The target was a 4-oxalocrotonate tautomerase-like domain-containing protein from Pseudonocardiaceae: MPIFEVHVVADRHPPERLDTLLRELSARYAEVLESPVERVRGFVTAHRAEHVSAGGVTGAEAPYATALVLRGRPAEQRHRLIAAFTDVLVDVLGAARGSVRVRIEQVDPDDWGIAGVPAAAARAAEIAARAGGQP

The starting antibody Fv, with VH and VL each numbered sequentially, was: VH: EVKLVESGGGLVKPGGSLKLSCAASGFSFYNYYMSWVRQSPEKRLEWVAEVSPKGNKKYYPDTVTGRFTISRDNAKNILYLEMSSLRSEDTAMYYCTRLRYSLENKRFLAYWGQGTLVTVSA VL: DILLTQSPASLSASVGETVTITCRASENIKKYLAWYQQKQGKSPQLLVYNADRLKEGVPSRFSGSGSDTQFSLKINTLQPEDFGTYYCQHYNSLPLTFGGGTKLEIK

This is the structural model for those sequences.
Amino acid sequence: MPIFEVHVVADRHPPERLDTLLRELSARYAEVLESPVERVRGFVTAHRAEHVSAGGVTGAEAPYATALVLRGRPAEQRHRLIAAFTDVLVDVLGAARGSVRVRIEQVDPDDWGIAGVPAAAARAAEIAARAGGQP
Amino acid sequence: EVKLVESGGGLVKPGGSLKLSCAASGFSFYNYYMSWVRQSPEKRLEWVAEVSPKGNKKYYPDTVTGRFTISRDNAKNILYLEMSSLRSEDTAMYYCTRLRYSLENKRFLAYWGQGTLVTVSA
Amino acid sequence: DILLTQSPASLSASVGETVTITCRASENIKKYLAWYQQKQGKSPQLLVYNADRLKEGVPSRFSGSGSDTQFSLKINTLQPEDFGTYYCQHYNSLPLTFGGGTKLEIK
């Protein structure tokens, strides 16, 4: 259910580095959201250099990541996710920290399907357990 | 740029105490496991403490358990190592390290500070 | 505790040669092994993680290989800046332990 996408310039990173990126982003995403890593999906899109611009300059390495989360996550958790993704992009790609952009997008649980069922229904027990918090 | 700067080393007598600090910048400190590693005069490297991002889980090898305490201040971005009952074999360069997550909850020592020297002698 | 045995303990080589350093683990550590380089008077620096993944910025003449209990670091076409001490380290479980180091000197 947690989904992320990362946009990079093609041919700047060997395939094994992009594999590492996806694995580390998935692990950090799962840790910050306190969710099983098995639920995480990640995608890398490698763009031709002439199809990427940053600051009006084509071909600049300026990684951009988006992460979809179900609405209701506290702002502190979403901010931690922004920071963790930024750190991983710097760690794995060697990107300049100031060039990295991360966007969190919240999705209504009624609009997110899991095996053909809205997350509001499929995750109802987890949501109730979190709200109950007590035993 | 990840930057780790240790301080607080010095000369102490056996049985004494010392508190090391590590100022961290260039990353989201509160998101990372942090560790201390020491290097003896014989150039042997030994991991001596690890602390979770929240500071609530702490781990030590048997060589220092009960004598060393790792802690962190996430508001100030500072990692600490409190050392007590110091012995001559604790003489070493002490490095602050930031761990980097690998799959299956494995973590490796990705970034190292420059170190602070602790000398324990009479 | 997992024991890492590095060999050789020291090595002399000329610029341009290819050298290989080995690390043997006392039990199966899968691929959870890192290699560090330490130059005189400096702290260790990460070269390789997960046995064969090169840290960004490390020259491609470095390569790691192996799994389970047998691991190697290879340096092709040795450069003057490559001499120093190399350490392997496992992170399969706590405690984290290091090999004894391999000192690489210019012949």
């Amino acid at each position: 259910m947690p989904i992320f996408e990362v946009h990079v310039v093609a041919d700047r990173h060997p395939p094994e580095r992009l594999d590492t990126l996806l694995r580390e982003l998935s692990a950090r995403y799962a840790e910050v959201l306190e969710s099983p890593v098995e639920r995480v999906r990640g995608f890398v899109t490698a763009h031709r250099a002439e199809h990427v611009s940053a600051g009006g300059v084509t071909g600049a390495e300026a990684p951009y990541a988006t992460a979809l989360v179900l609405r209701g996550r506290p702002a502190e958790q979403r901010h931690r996710l922004i920071a963790a993704f930024t750190d991983v992009l710097v760690d794995v790609l060697g990107a300049a920290r100031g060039s990295v952009r991360v966007r969190i997008e919240q999705v209504d649980p009624d609009d997110w399907g899991i095996a053909g069922v809205p997350a509001a229904a499929a995750r109802a027990a987890e949501i109730a357990a979190r709200a109950g918090g007590q035993p | 740029e990840v930057k780790l700067v240790e301080s607080g080393g010095g000369l102490v007598k056996p049985g004494g105490s010392l508190k090391l600090s590590c100022a961290a910048s260039g990353f989201s400190f509160y998101n990372y496991y942090m560790s201390w590693v020491r290097q003896s005069p014989e150039k042997r490297l030994e991991w001596v403490a690890e602390v979770s991002p929240k500071g609530n889980k702490k781990y030590y090898p048997d060589t220092v358990t009960g004598r060393f305490t790792i802690s962190r201040d996430n508001a100030k971005n500072i990692l600490y190592l409190e050392m007590s009952s110091l012995r001559s074999e604790d003489t070493a360069m002490y490095y602050c390290t930031r761990l980097r997550y690998s799959l299956e909850n494995k973590r490796f020592l990705a970034y190292w500070g420059q170190g602070t020297l602790v000398t324990v002698s009479a | 505790d997992i024991l890492l045995t590095q060999s050789p303990a020291s090595l002399s080589a000329s610029v341009g040669e290819t050298v290989t350093i080995t690390c043997r683990a006392s039990e199966n550590i899968k691929k959870y092994l890192a290699w560090y380089q330490q130059k005189q008077g400096k702290s260790p620096q990460l070269l390789v993680y997960n046995a064969d993944r090169l840290k960004e910025g490390v020259p491609s003449r470095f390569s790691g290989s192996g799994s389970d209990t047998q691991f190697s670091l290879k340096i092709n076409t040795l450069q003057p800046e490559d001499f120093g001490t190399y350490y392997c380290q496992h992170y399969n479980s706590l405690p984290l332990t290091f090999g004894g180091g391999t000192k690489l000197e210019i012949k």

All structures, and all gains, losses and neutral effects, were computed rather than measured.

Round 1 combined VH R100K with VL R53I. VH Arg100 had formed a salt bridge with target Glu24 and rested against target Asp91, while VL Arg53 had paired with target Asp19 and hydrogen-bonded to the target's Thr20 and Glu16 backbone. Following these edits, predicted binding was greatly reduced, and the starting design remained the baseline. The variant could not be placed reliably on the target. Lysine keeps the charge but not arginine's reach, and isoleucine loses the polar group altogether, so either edit could have been responsible.

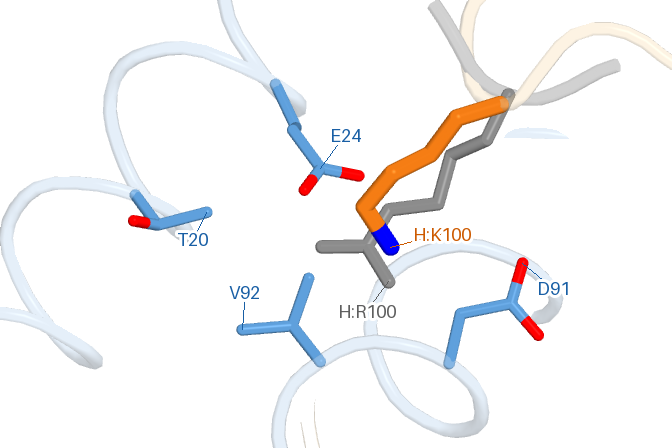
VH R100K is shown with target Thr20, Glu24, Asp91 and Val92, with the old side chain in gray, the new one in orange and target residues in blue. Only one of the repeated predictions is pictured each time, with dashes for its possible hydrogen bonds; the text follows the consensus of the predictions, so the two can differ.

Round 2 paired VL R53I, again replacing the partner of target Asp19, with VL K55L, at a position that had no persistent target contact. After these edits, the binder was predicted to hold the target far more loosely than the baseline did, and neither was kept. No dependable binding geometry emerged. Loss of the polar network around VL Arg53 was a plausible cause, although that edit was not isolated.

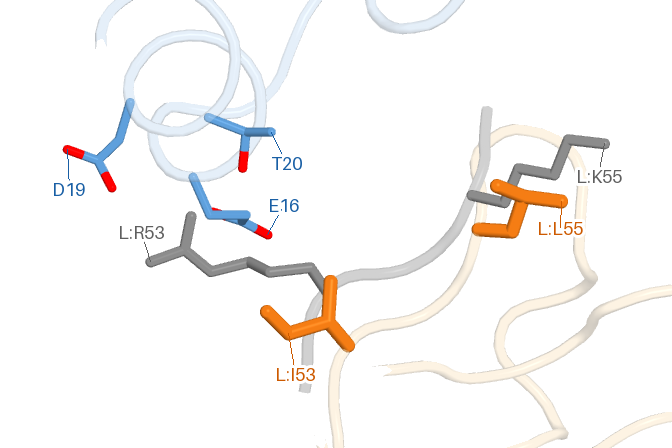
VL R53I and K55L are shown with target Glu16, Asp19 and Thr20.

Round 3 introduced VH F27R and R100M. VH Phe27 had only grazed target Asp87 and Arg97, whereas VH Arg100 had lain against target Glu24 and Asp91. The edits yielded a binder expected to grip the target much less firmly than the baseline, and were discarded. The new contacts were unresolved. Methionine cannot form the salt bridge to target Glu24, and a charge at VH position 27 may also have disturbed CDR-H1.

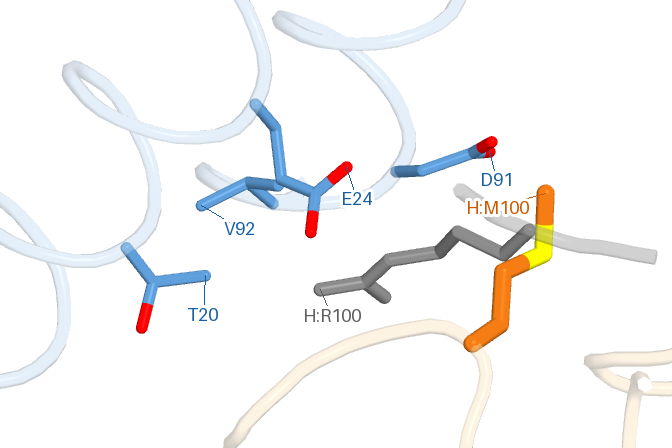
VH R100M is shown with target Thr20, Glu24, Asp91 and Val92.

Round 4 tested VH S102Y, replacing a CDR-H3 serine that made no consistent contact with the target. Modelling suggested that the edit severely hindered recognition, so the baseline stood. The variant had no well-defined position on the target, leaving no contacts to explain the result.

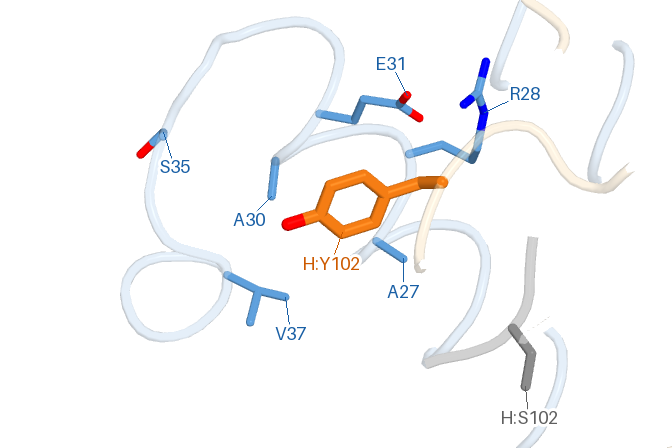
VH S102Y is overlaid on the baseline's pose, near target Ala27, Arg28, Glu31 and Val37.

Round 5 combined VH Y33F with VL R53I. VH Tyr33 had no regular target partner, while VL Arg53 had engaged target Glu16, Asp19 and Thr20. Carrying these edits, the binder was strongly impaired in predicted binding relative to the baseline and was set aside. Its placement was uncertain. Every variant containing VL R53I fared poorly, which suggested, without proving, that this acidic stretch of helix favored arginine.

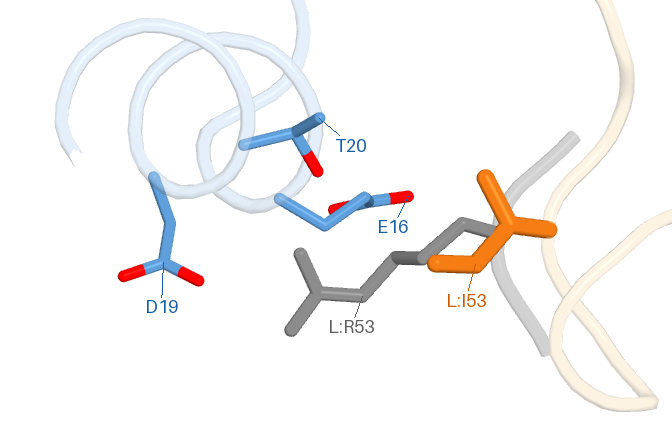
VL R53I is shown with target Glu16, Asp19 and Thr20.

Round 6 introduced VH F27Y and Y101I. VH Phe27 had brushed target Asp87 and Arg97, and VH Tyr101, in CDR-H3, had leaned on target Arg28. With these edits, the Fv was predicted to bind more readily, and it became the baseline. VH Tyr27 made the same marginal contacts as phenylalanine, while VH Ile101 lay against target Ala27 as well as Arg28. A compact aliphatic side chain may have fitted this helical surface better, though this round alone could not apportion the gain.

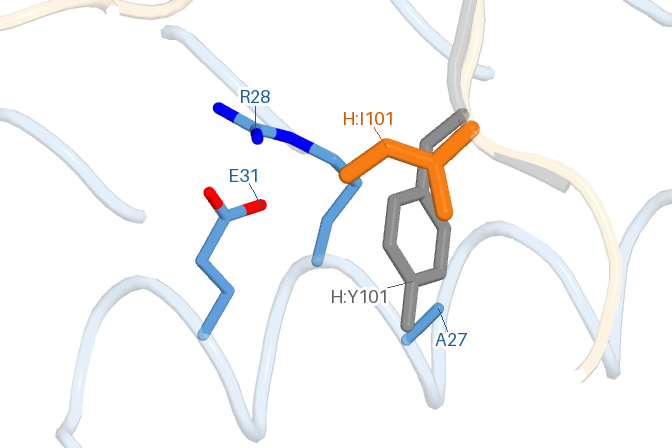
VH Y101I is shown with target Ala27, Arg28 and Glu31.

Round 7 applied VH I101Y, restoring tyrosine where isoleucine had touched target Ala27 and Arg28. Following this edit, computed binding was sharply reduced, and VH Ile101 was retained. The tyrosine instead lay against target Glu24 and hydrogen-bonded to it. VH Arg100 also gained packing against that glutamate, and VL Arg53 came close to the like-charged target Arg23. The reversion showed that isoleucine mattered in the presence of VH Tyr27, probably because the larger ring fitted the target's Ala27 patch poorly.

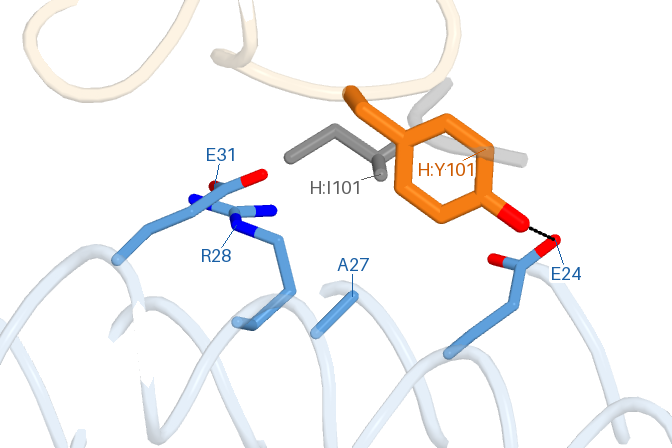
VH I101Y is shown with target Glu24, Ala27, Arg28 and Glu31.

Round 8 combined VH S102Y and R107K, at CDR-H3 positions without lasting target contacts. After these edits, the binder was expected to hold the target about as tightly as the baseline did, and they were not adopted. VH Tyr102 settled against target Thr20, Arg23 and Glu24 and hydrogen-bonded to that arginine, while VH Lys107 remained unengaged. VH Tyr32 also gained a hydrogen bond to target Asp87. The added contacts brought no evident benefit, perhaps because burying polar groups offset them.

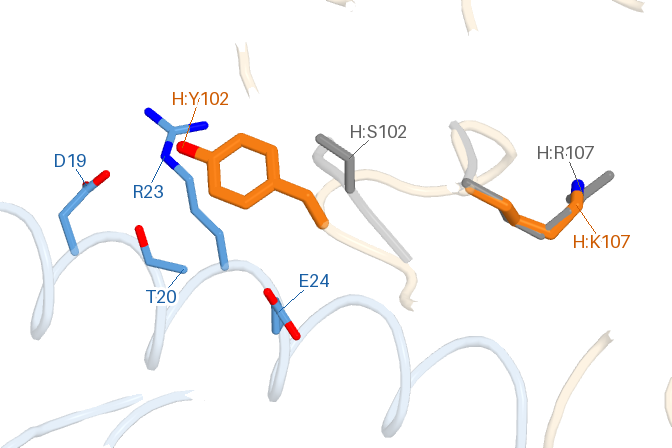
VH S102Y and R107K are shown with target Asp19, Thr20, Arg23 and Glu24.

Round 9 paired VH I101Y with VH S102Y, replacing the isoleucine on target Ala27 and Arg28 and the unengaged serine beside it. This yielded a binder predicted to grip the target far less firmly than the baseline, and it was dropped. No reliable complex was obtained. The result was consistent with round 7, where losing VH Ile101 alone had been costly.

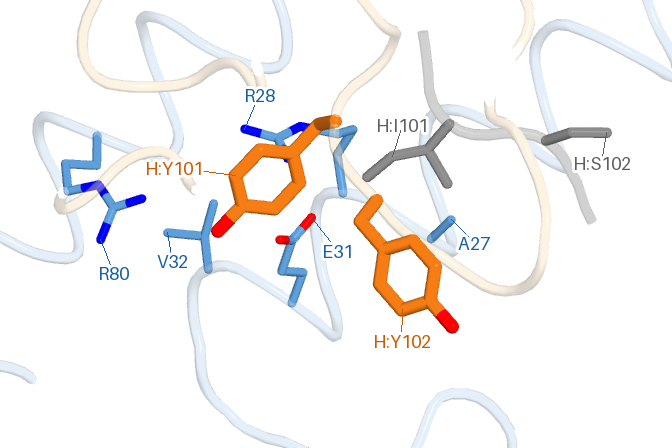
VH I101Y and S102Y are overlaid on the baseline's pose, near target Ala27, Arg28, Glu31, Val32 and Arg80.

Round 10 introduced VH G26A and Y27Q in CDR-H1. The VH Gly26 backbone had hydrogen-bonded to target Arg97, and VH Tyr27 had lightly touched target Asp87 and Arg97. Modelling suggested that the pair greatly hindered recognition, and the baseline was kept. The new contacts could not be assigned. Alanine may have restricted a backbone conformation open to glycine, or the loop may have needed the aromatic ring for support.

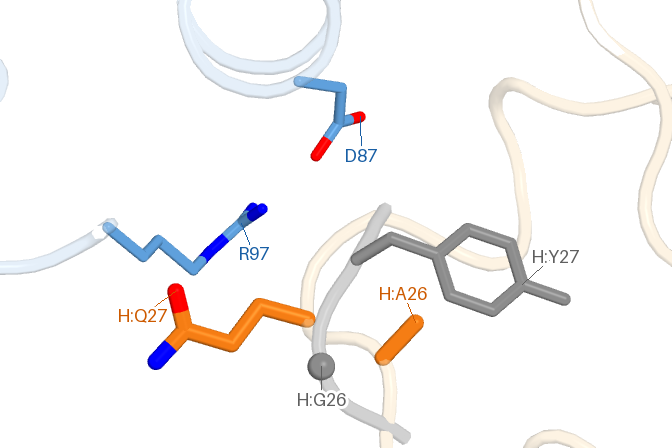
VH G26A and Y27Q are overlaid on the baseline's pose, near target Asp87 and Arg97.

Round 11 retested VH S102Y alone on the current baseline, where the serine still lacked a stable target partner. Carrying this edit, the binder was impaired in predicted binding, so serine stayed. VH Tyr102 hydrogen-bonded to target Asp19 and Arg23 and lay against target Thr20 and Arg23, but VH Ile101 lost its contact with target Arg28. The ring may have gained contacts at its neighbor's expense. Tyrosine here never gave an improvement, and the contacts did not clearly explain why it was tolerated alongside VH R107K.

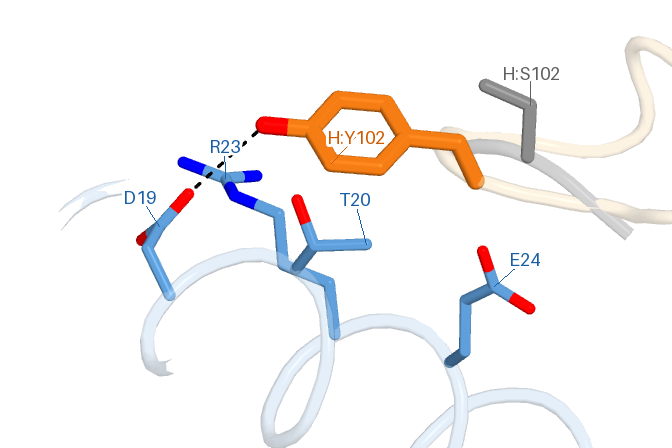
VH S102Y is shown with target Asp19, Thr20, Arg23 and Glu24.

Round 12 tested VH Y27L, replacing the ring that skimmed target Asp87 and Arg97. With this edit, the Fv was predicted to bind much less readily than the baseline, and tyrosine was retained. No convincing binding mode was found. Such faint contacts hardly accounted for the loss. Together with the arginine and glutamine variants, both of which carried a second edit, the result suggested that an aromatic residue here helped shape CDR-H1.

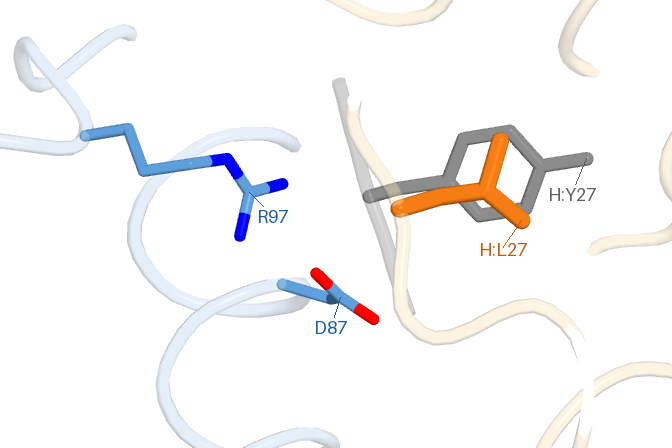
VH Y27L is shown with target Asp87 and Arg97.

Round 13 tested VH Y111N, at the end of CDR-H3, where tyrosine had rested on target Asp91 and hydrogen-bonded to it. Following this edit, predicted binding was enhanced, and the variant became the baseline. VH Asn111 itself had no sustained target contact. However, VH Tyr32 gained packing against target Arg28 and a hydrogen bond to target Asp87, and VH Arg107 formed a salt bridge with target Glu31. The smaller residue may have let the loops settle more favorably against the target's helices.

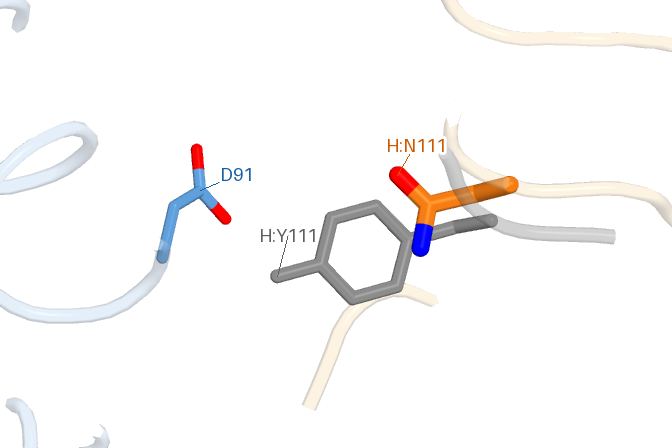
VH Y111N is shown with target Asp91.

Round 14 combined VH Y32F and R107K. VH Tyr32 had touched target Arg28 and hydrogen-bonded to target Asp87, while VH Arg107 had paired with target Glu31. After these edits, the binder was predicted to hold the target more loosely than the baseline did, and neither was kept. VH Phe32 retained only packing against target Asp87, and VH Lys107 formed no salt bridge. The missing hydroxyl, the shorter basic side chain, or both probably accounted for the loss.

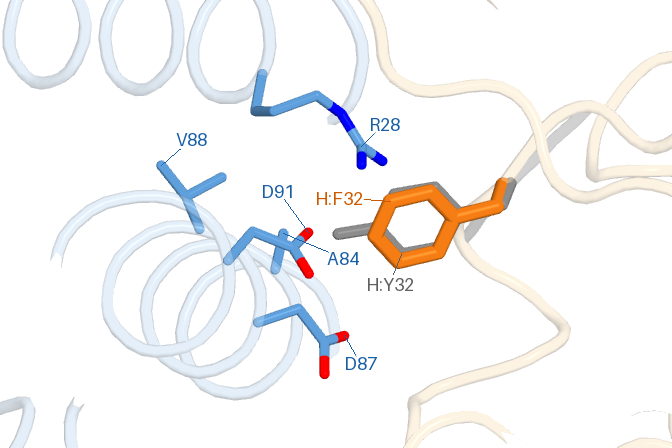
VH Y32F is shown with target Arg28, Ala84, Asp87, Val88 and Asp91.

The best design was that of round 13, carrying VH F27Y, Y101I and Y111N. It was predicted to bind far better than the starting Fv, with moderate confidence in the modelled interface.

Its sequence was: VH: EVKLVESGGGLVKPGGSLKLSCAASGYSFYNYYMSWVRQSPEKRLEWVAEVSPKGNKKYYPDTVTGRFTISRDNAKNILYLEMSSLRSEDTAMYYCTRLRISLENKRFLANWGQGTLVTVSA VL: DILLTQSPASLSASVGETVTITCRASENIKKYLAWYQQKQGKSPQLLVYNADRLKEGVPSRFSGSGSDTQFSLKINTLQPEDFGTYYCQHYNSLPLTFGGGTKLEIK

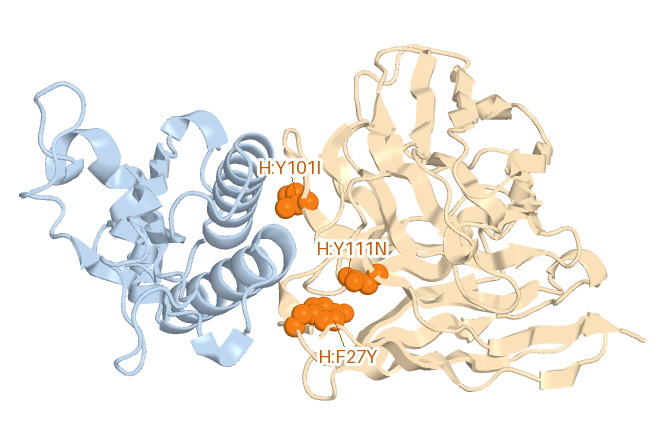
The final complex is shown with the target in pale blue, the binder in pale orange and the side chains changed from the start as orange spheres.

Overall, the predictions favored arginines facing the target's acidic helices: VH Arg98 with target Asp91, VH Arg100 with target Glu24, VH Arg107 with target Glu31, and VL Arg53 with target Asp19. VH Lys54 added a salt bridge to target Glu34. In CDR-H1, hydrogen bonds ran from VH Ser28 and Tyr32 to target Asp87, from VH Asn31 to target Arg28 and Arg80, and from the VH Gly26 backbone to target Arg97, although several of these positions were never varied. The predictions also favored compact, hydrophobic isoleucine at VH 101, an aromatic ring at VH 27 and asparagine over tyrosine at VH 111. They argued against tyrosine at VH 101 or 102 and, on the evidence of paired edits only, against replacing the salt-bridging arginines, VH Gly26 or VH Tyr32.